# Reshaping a minibinder for a CYTH domain-containing protein

The target was a CYTH domain-containing protein from Oscillospiraceae.

Target sequence: MEIERRWLVDRWPDLTPNTVLEMDQGYFAVRPAIRIRRETVVGGSTAYVLCFKGKGGLVREEIELELTSDHYHRLKAMLNKPMIQKEQRRFSLPGGLTLEVNSVDPQLDTGFFYAEVEFPDEASARSWTPGGELASYLSHEVTGQPGESMAAYWERTRT

Starting binder: HDDDDAYRRQERIVNGILDVMEDAARRELGAAARGLSMSVRDGYFYYDNGRRSFRYRFDSFQDVYYFLADNPRRLVYGDDDDDLRFRRRR

The predicted pose of the binder on its target:
């Protein structure tokens, strides 16, 4: 189970990240979402995942299988479409939460930023409110809205 | 003919995903996963894990994608008998 809230943002936050990842990803299906992704921690290692996601919303099922590099590249070749390029920066928040901010396809006219916070349970997600300057930064919440998923973005930009 | 090409492309994609899932199972479980075989062909999904085998007719690759999304660990690790059948999309 994945419990997360999502916002549209227009820039990196004025915070120091604790982790920076470079990613590319693509989808074999968008309903349900079946995705492959390469994740490289800057200064660290690379992981490859095949992910199956249920319907969007505050709470949704997410199942990942680790892939070898060979598995990933075989599946990527079958997609034969430009992968989404994404940089993710992670920032510590009070209460052990992490803010994830993503810059998507910054070299394309369709490029944009979005932010997410993952929560341990539904009650904490529903009661959480960003504090201080973070409140203005996280003012455009799109949690569970149709068309705001990365799968929807893939579908409309890789046709 | 264009419809046939698109159909065969989807068939190859699904079989590619199934091959990767089989390889992942063998890497994690070794000889215990040797019997695992999954494929789609001509409107049928075929499953065999050395203990169970079944075949289901599907109407669309969307049904197969939902089946994969509902069952990916169970297909790979093989131990949930009730959940290995096709289910209608919600």
């Amino acid at each position: 189970m994945e419990i997360e809230r999502r916002w549209l943002v227009d820039r990196w936050p004025d915070l120091t990240p604790n982790t920076v990842l470079e990613m590319d990803q693509g989808y074999f299906a968008v309903r349900p979402a079946i995705r492959i992704r390469r994740e490289t921690v800057v200064g660290g290692s690379t992981a490859y995942v095949l992910c199956f996601k249920g319907k969007g919303g505050l709470v949704r099922e997410e199942i990942e299988l680790e892939l070898t590099s060979d598995h990933y590249h075989r599946l990527k070749a079958m997609l034969n479409k430009p992968m989404i390029q994404k940089e993710q920066r992670r920032f510590s928040l009070p209460g052990g939460l992490t803010l994830e901010v993503n810059s998507v396809d910054p070299q394309l006219d369709t490029g944009f930023f979005y932010a997410e916070v993952e929560f341990p349970d539904e009650a904490s997600a529903r009661s959480w409110t960003p504090g201080g300057e973070l409140a203005s930064y996280l003012s455009h919440e799109v949690t569970g809205q149709p068309g705001e998923s990365m799968a929807a973005y893939w579908e409309r930009t890789r046709t | 003919h264009d419809d046939d090409d698109a159909y065969r492309r989807q068939e190859r994609i699904v079989n590619g995903i199934l091959d990767v899932m089989e390889d992942a199972a063998r890497r994690e479980l070794g000889a215990a996963a040797r019997g695992l075989s999954m494929s789609v062909r001509d409107g049928y999904f075929y499953y065999d894990n050395g203990r169970r085998s079944f075949r289901y007719r599907f109407d669309s690759f969307q049904d197969v994608y939902y089946f994969l999304a509902d069952n990916p660990r169970r297909l790979v690790y093989g131990d949930d008998d009730d959940d290995l059948r096709f289910r209608r999309r919600r």

Every structure and outcome here is a computational prediction, not a laboratory measurement.

## Where the binder's helices meet the target

The first round combined G16W and Y65W. In the binder's first helix, G16 only grazed the target's L75 and M78, while Y65, in the second helix, rested against target A29, P32 and I34. Predicted affinity fell sharply. The variant could not be placed reliably on the target, perhaps because one or both tryptophans were too bulky.

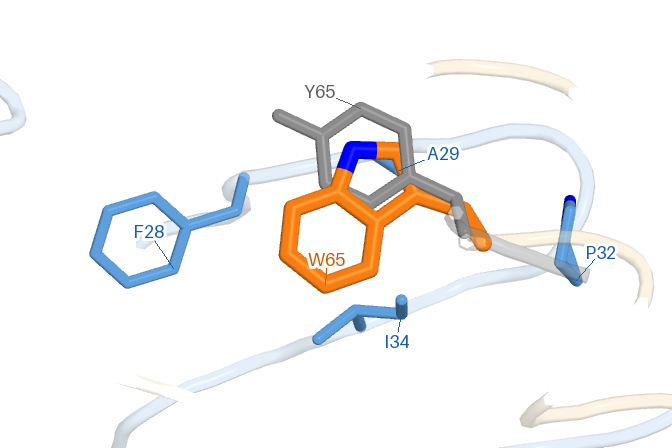
Y65W beside target F28, A29, P32 and I34, with the old side chain gray, the new one orange and target residues blue. Here and below, any dashes link polar atoms that lie close in one sampled model; the discussion ignores those that don't recur across predictions.

Round two, again from the starting design, made D19E and V20A in the first helix. D19 had no steady partner, and V20 touched target L67, H71 and L75. This pair was predicted to improve binding, and the variant became the incumbent, the best design so far and the base for further replacements. The longer E19 reached target H71 and formed a salt bridge with R74, while A20 kept only H71. Either the added charge pairing or relief from crowding could have helped.

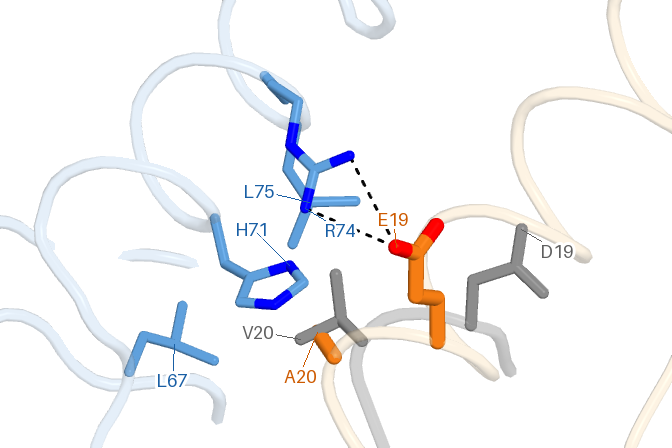
V20A and D19E with target L67, H71, R74 and L75.

Next came I17T and D23S, at first-helix positions that touched target F28 and H71, respectively. The result was a far poorer predicted binder, with no dependable pose. Putting a polar hydroxyl beside the target's phenylalanine may have been costly, though the serine could also have contributed.

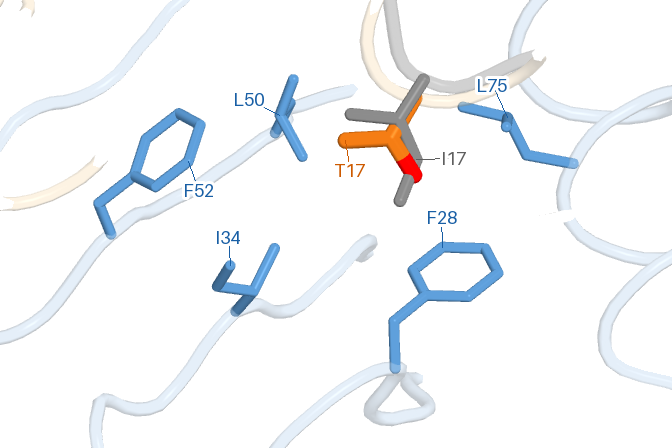
I17T among target F28, I34, L50, F52 and L75.

Round four paired I13V with I17S. Both first-helix isoleucines leaned on target F28, and I13 also met target M78. Predicted affinity fell steeply, and no clear binding arrangement emerged. Shortening both side chains probably removed too much hydrophobic surface around that ring.

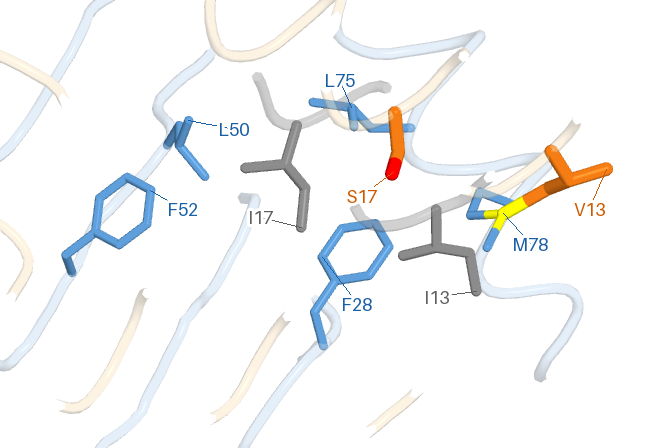
I17S and I13V near target F28, L50, F52, L75 and M78.

Round five tried A20E, facing target H71, and Y65F, facing target A29, P32 and I34. Together they were predicted to weaken binding greatly. The binder's placement became uncertain. Glutamate may have forced a charge into a tight space, but its effect could not be separated from losing the tyrosine hydroxyl.

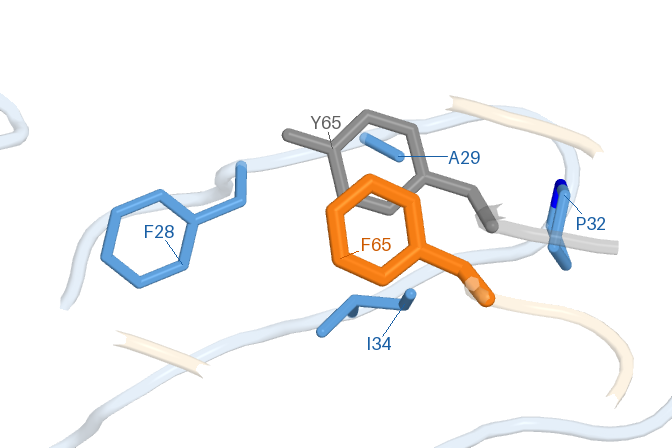
Y65F, with the variant laid onto the earlier design's pose, beside target F28, A29, P32 and I34.

## The target's H71 helix and the binder's periphery

Round six made only E19D, reverting the residue that touched target H71 and paired with R74. Predicted affinity held steady, and the incumbent kept E19. Aspartate lost the salt bridge and merely brushed the histidine, suggesting that V20A had supplied most of the gain in round two.

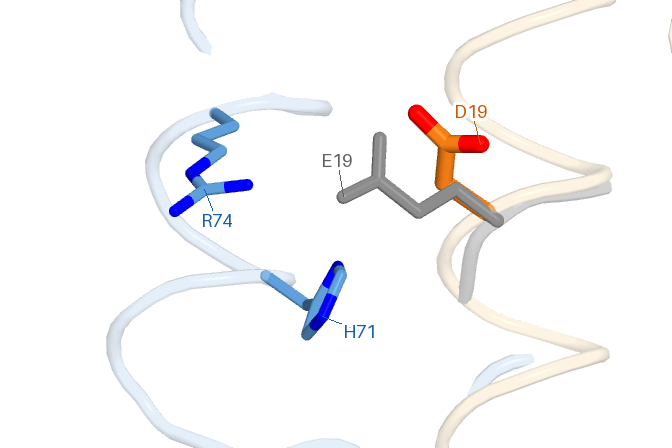
E19D beside target H71 and R74.

In round seven, Q62G replaced a second-helix residue that hydrogen-bonded to the backbone of target R31. R89L replaced a loop residue that formed a salt bridge with target E39 and touched E64. Predicted binding was essentially unchanged, and neither was kept. Both positions lost their contacts, which were apparently dispensable, although a new contact between binder R73 and target I63 may have compensated.

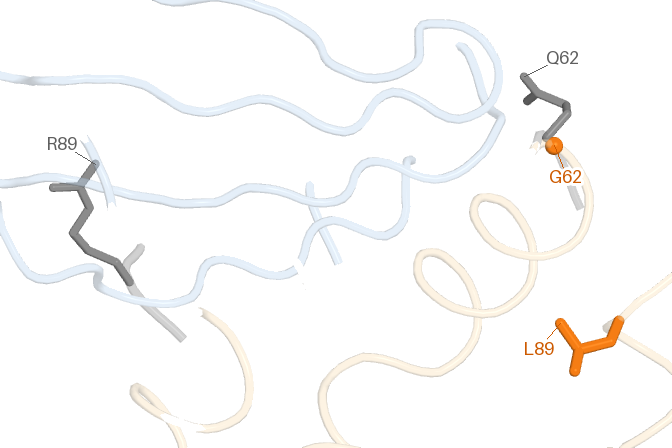
R89L and Q62G, with the old binder laid onto the new pose.

Round eight introduced G16L where glycine had scarcely reached target L75 and M78. Predicted affinity rose, making this the incumbent. Leucine settled against target R74 and L75, plausibly filling a gap while also favoring a helix more than glycine does. Elsewhere, binder R9 gained contact with target M78, binder V76 met target L65, and binder E19 hydrogen-bonded to target H71, while binder R27 let go of target T68.

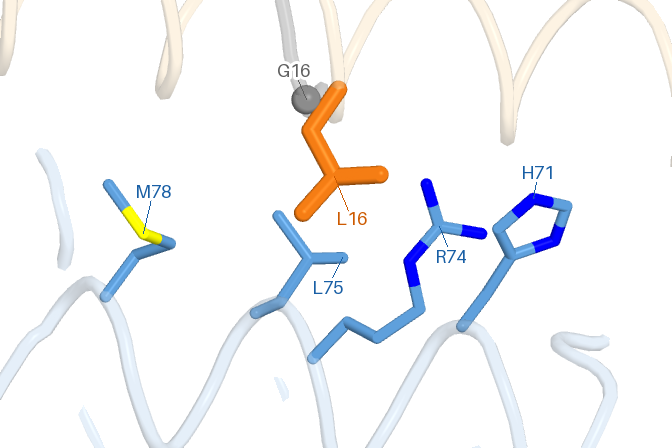
G16L with target H71, R74, L75 and M78.

Round nine tested R41S, at a binder strand position with no stable target contact. Predicted affinity stayed about level, so the incumbent stood. Serine found no partner either, as expected outside the interface.

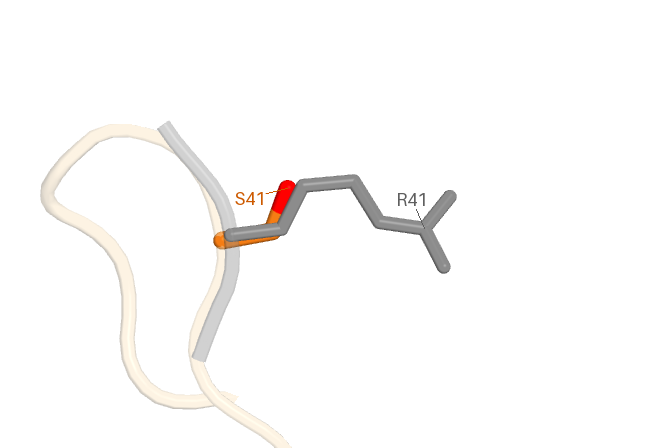
A close-up of R41S in the binder.

R90A followed, replacing a loop arginine that lay against the target's similarly charged K55. It was an equivalent predicted binder and was not retained. Alanine made no lasting contact, so any relief from repulsion may have been offset by lost packing.

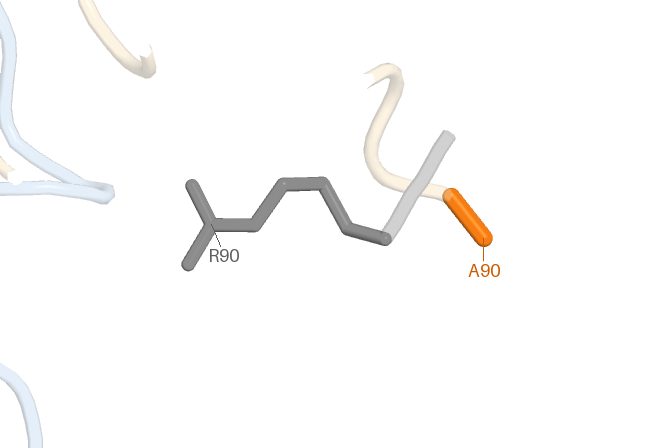
R90A, with the old binder laid onto the new pose.

Round eleven enlarged two first-helix alanines with A20H and A24F. A20 touched target H71, while A24 skimmed target L65 and E66. The pair was predicted to impair binding severely. Yet H20 touched target L67 and H71 and hydrogen-bonded to H71 and the E66 backbone, while F24 met target L65. Binder E19 lost its hold on target H71, however, hinting that the added bulk disturbed the helix's fit.

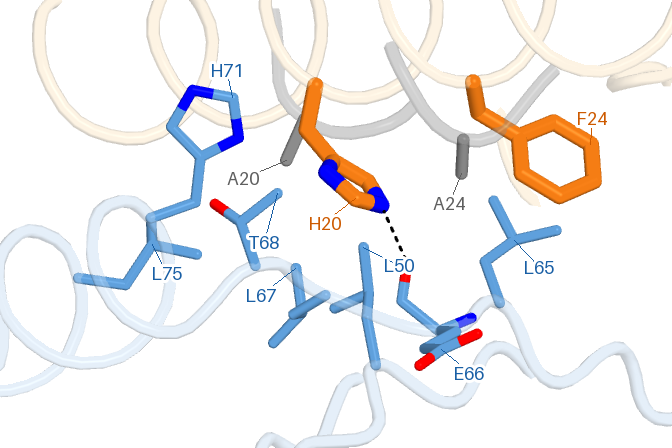
A20H and A24F near target L65, E66, L67 and H71.

## The target's strands around F28 and F52

Round twelve combined E19D and Y65F. In the incumbent, E19 engaged target H71 and R74, and Y65 now lay against target F28, A29 and I34. Predicted affinity fell. D19 hardly reached target H71, and F65 lost target F28. Since E19D alone had been neutral, the tyrosine replacement seemed the likelier cause, although that earlier comparison used a different incumbent.

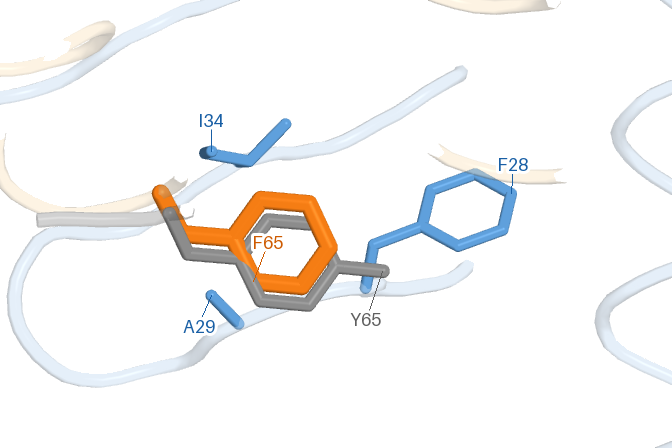
Y65F beside target F28, A29 and I34.

In round thirteen, I17L altered another binder residue resting on target F28. Predicted binding showed no real change, and isoleucine stayed. Leucine kept that contact and added target L50 and L75, so the extra contacts brought no evident benefit.

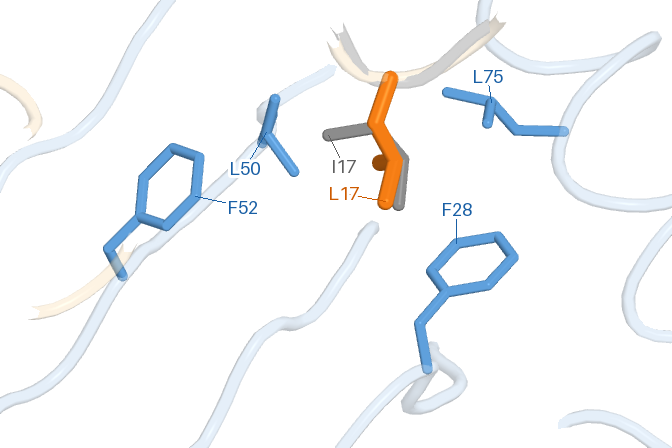
I17L with target F28, L50, F52 and L75.

Round fourteen repeated I17L, beside target F28, and added D23T, beside target H71. This variant roughly matched the incumbent in predicted affinity and did not displace it. Leucine again reached target L50 and L75, and threonine preserved the histidine contact, suggesting that binder position 23 did not need a charge.

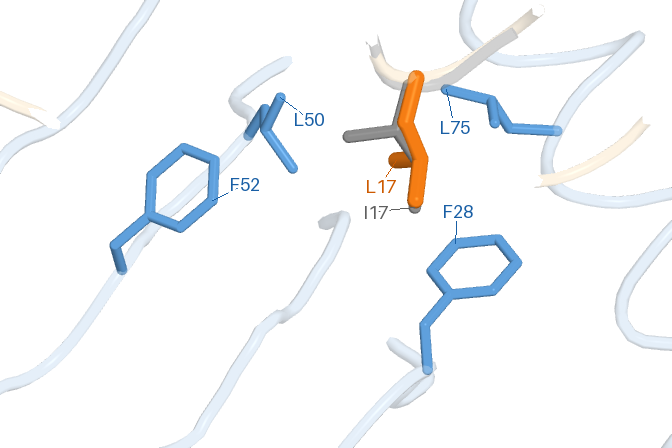
I17L among target F28, L50, F52 and L75.

Round fifteen brought together R27L and Y65F. R27, in the first helix, hydrogen-bonded to the backbone of target E66, and Y65 touched target F28, A29 and I34. The combination was a poorer predicted binder. L27 had no consistent partner, and F65 again lost target F28. Either loss could have been responsible.

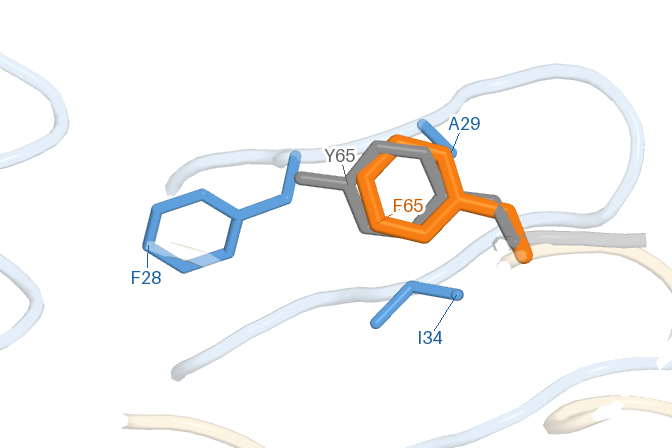
Y65F facing target F28, A29 and I34.

Round sixteen made M21V and P72I. M21, in the first helix, contacted target F52 and L65, while P72, in the second, contacted target F52 and I63. The replacements were predicted to strengthen binding, and both entered the incumbent. The new residues kept the same partners, so contacts alone did not explain the gain. Removing proline may have steadied the helix, or the branched side chains may have fitted more snugly.

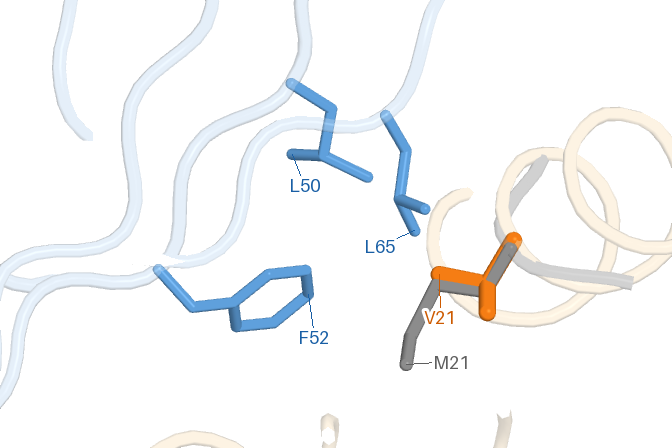
M21V near target L50, F52 and L65.

I17F came next, putting an aromatic ring where isoleucine had touched target F28. Predicted affinity fell. Phenylalanine reached target F28, I34, L50, F52 and L75, but binder V21 lost its packing against target F52, as did binder R9 against target M78 and binder E19 against target H71. The ring probably made room for itself at the expense of the rest of the helix.

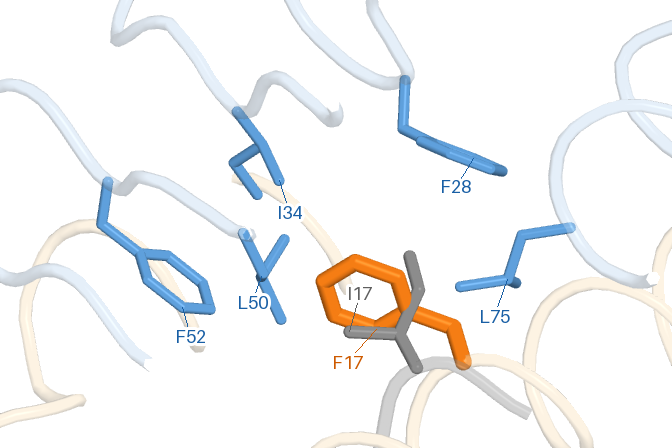
I17F among target F28, I34, L50, F52 and L75.

Round eighteen paired E19D, at the contact with target H71 and R74, with Y65L, at the contact with target F28, A29 and I34. This was a much poorer predicted binder. D19 kept a hydrogen bond to target H71 but lost the salt bridge, the leucine missed target F28, and binder Q62 lost its bond to target R31. Leucine may have been too short to stand in for tyrosine, though it was not tested alone.

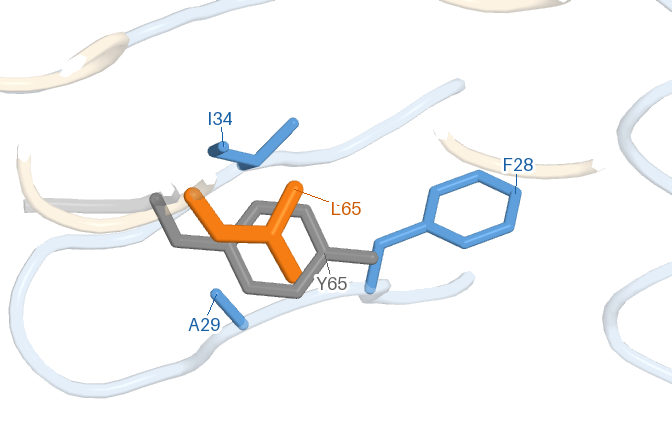
Y65L beside target F28, A29 and I34.

## The interface as a whole

The best design came from round sixteen and carried G16L, D19E, V20A, M21V and P72I. It was a far better predicted binder than the start, with a confidently modelled interface.

Final binder: HDDDDAYRRQERIVNLILEAVEDAARRELGAAARGLSMSVRDGYFYYDNGRRSFRYRFDSFQDVYYFLADNIRRLVYGDDDDDLRFRRRR

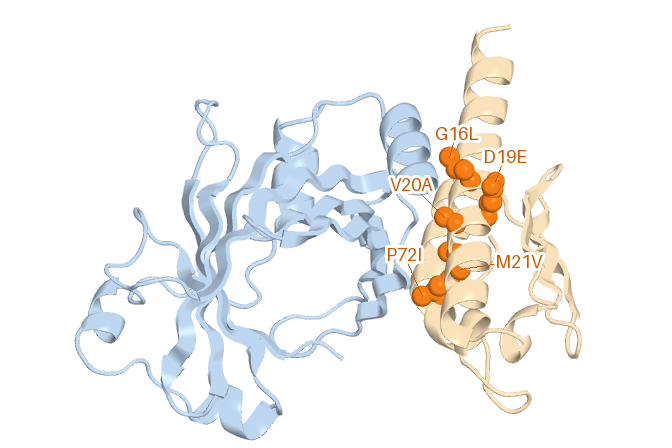
The final complex, with the target pale blue, the binder pale orange and side chains that differ from the start as orange spheres.

The predictions favored moderately sized hydrophobic residues along the binder's first helix: leucine at 16 against target R74 and L75, and isoleucine or leucine at 17, joining binder I13 on target F28. Position 20, facing target H71, did best as a small alanine. Binder E19 offered a salt bridge, though it appeared optional when tested alone.

Around target F52, the predictions favored binder V21 and I72 as a pair. They also supported keeping binder Y65 against target F28, A29 and I34: every variant without it lost predicted affinity, although each carried another replacement too.

The choices to avoid were phenylalanine at binder position 17 and, on the less certain evidence of paired replacements, small polar residues at 17, bulky or charged ones at 20, and tryptophan at 16. Overall, the predictions favored side chains that fitted the available space over those that simply touched more of the target.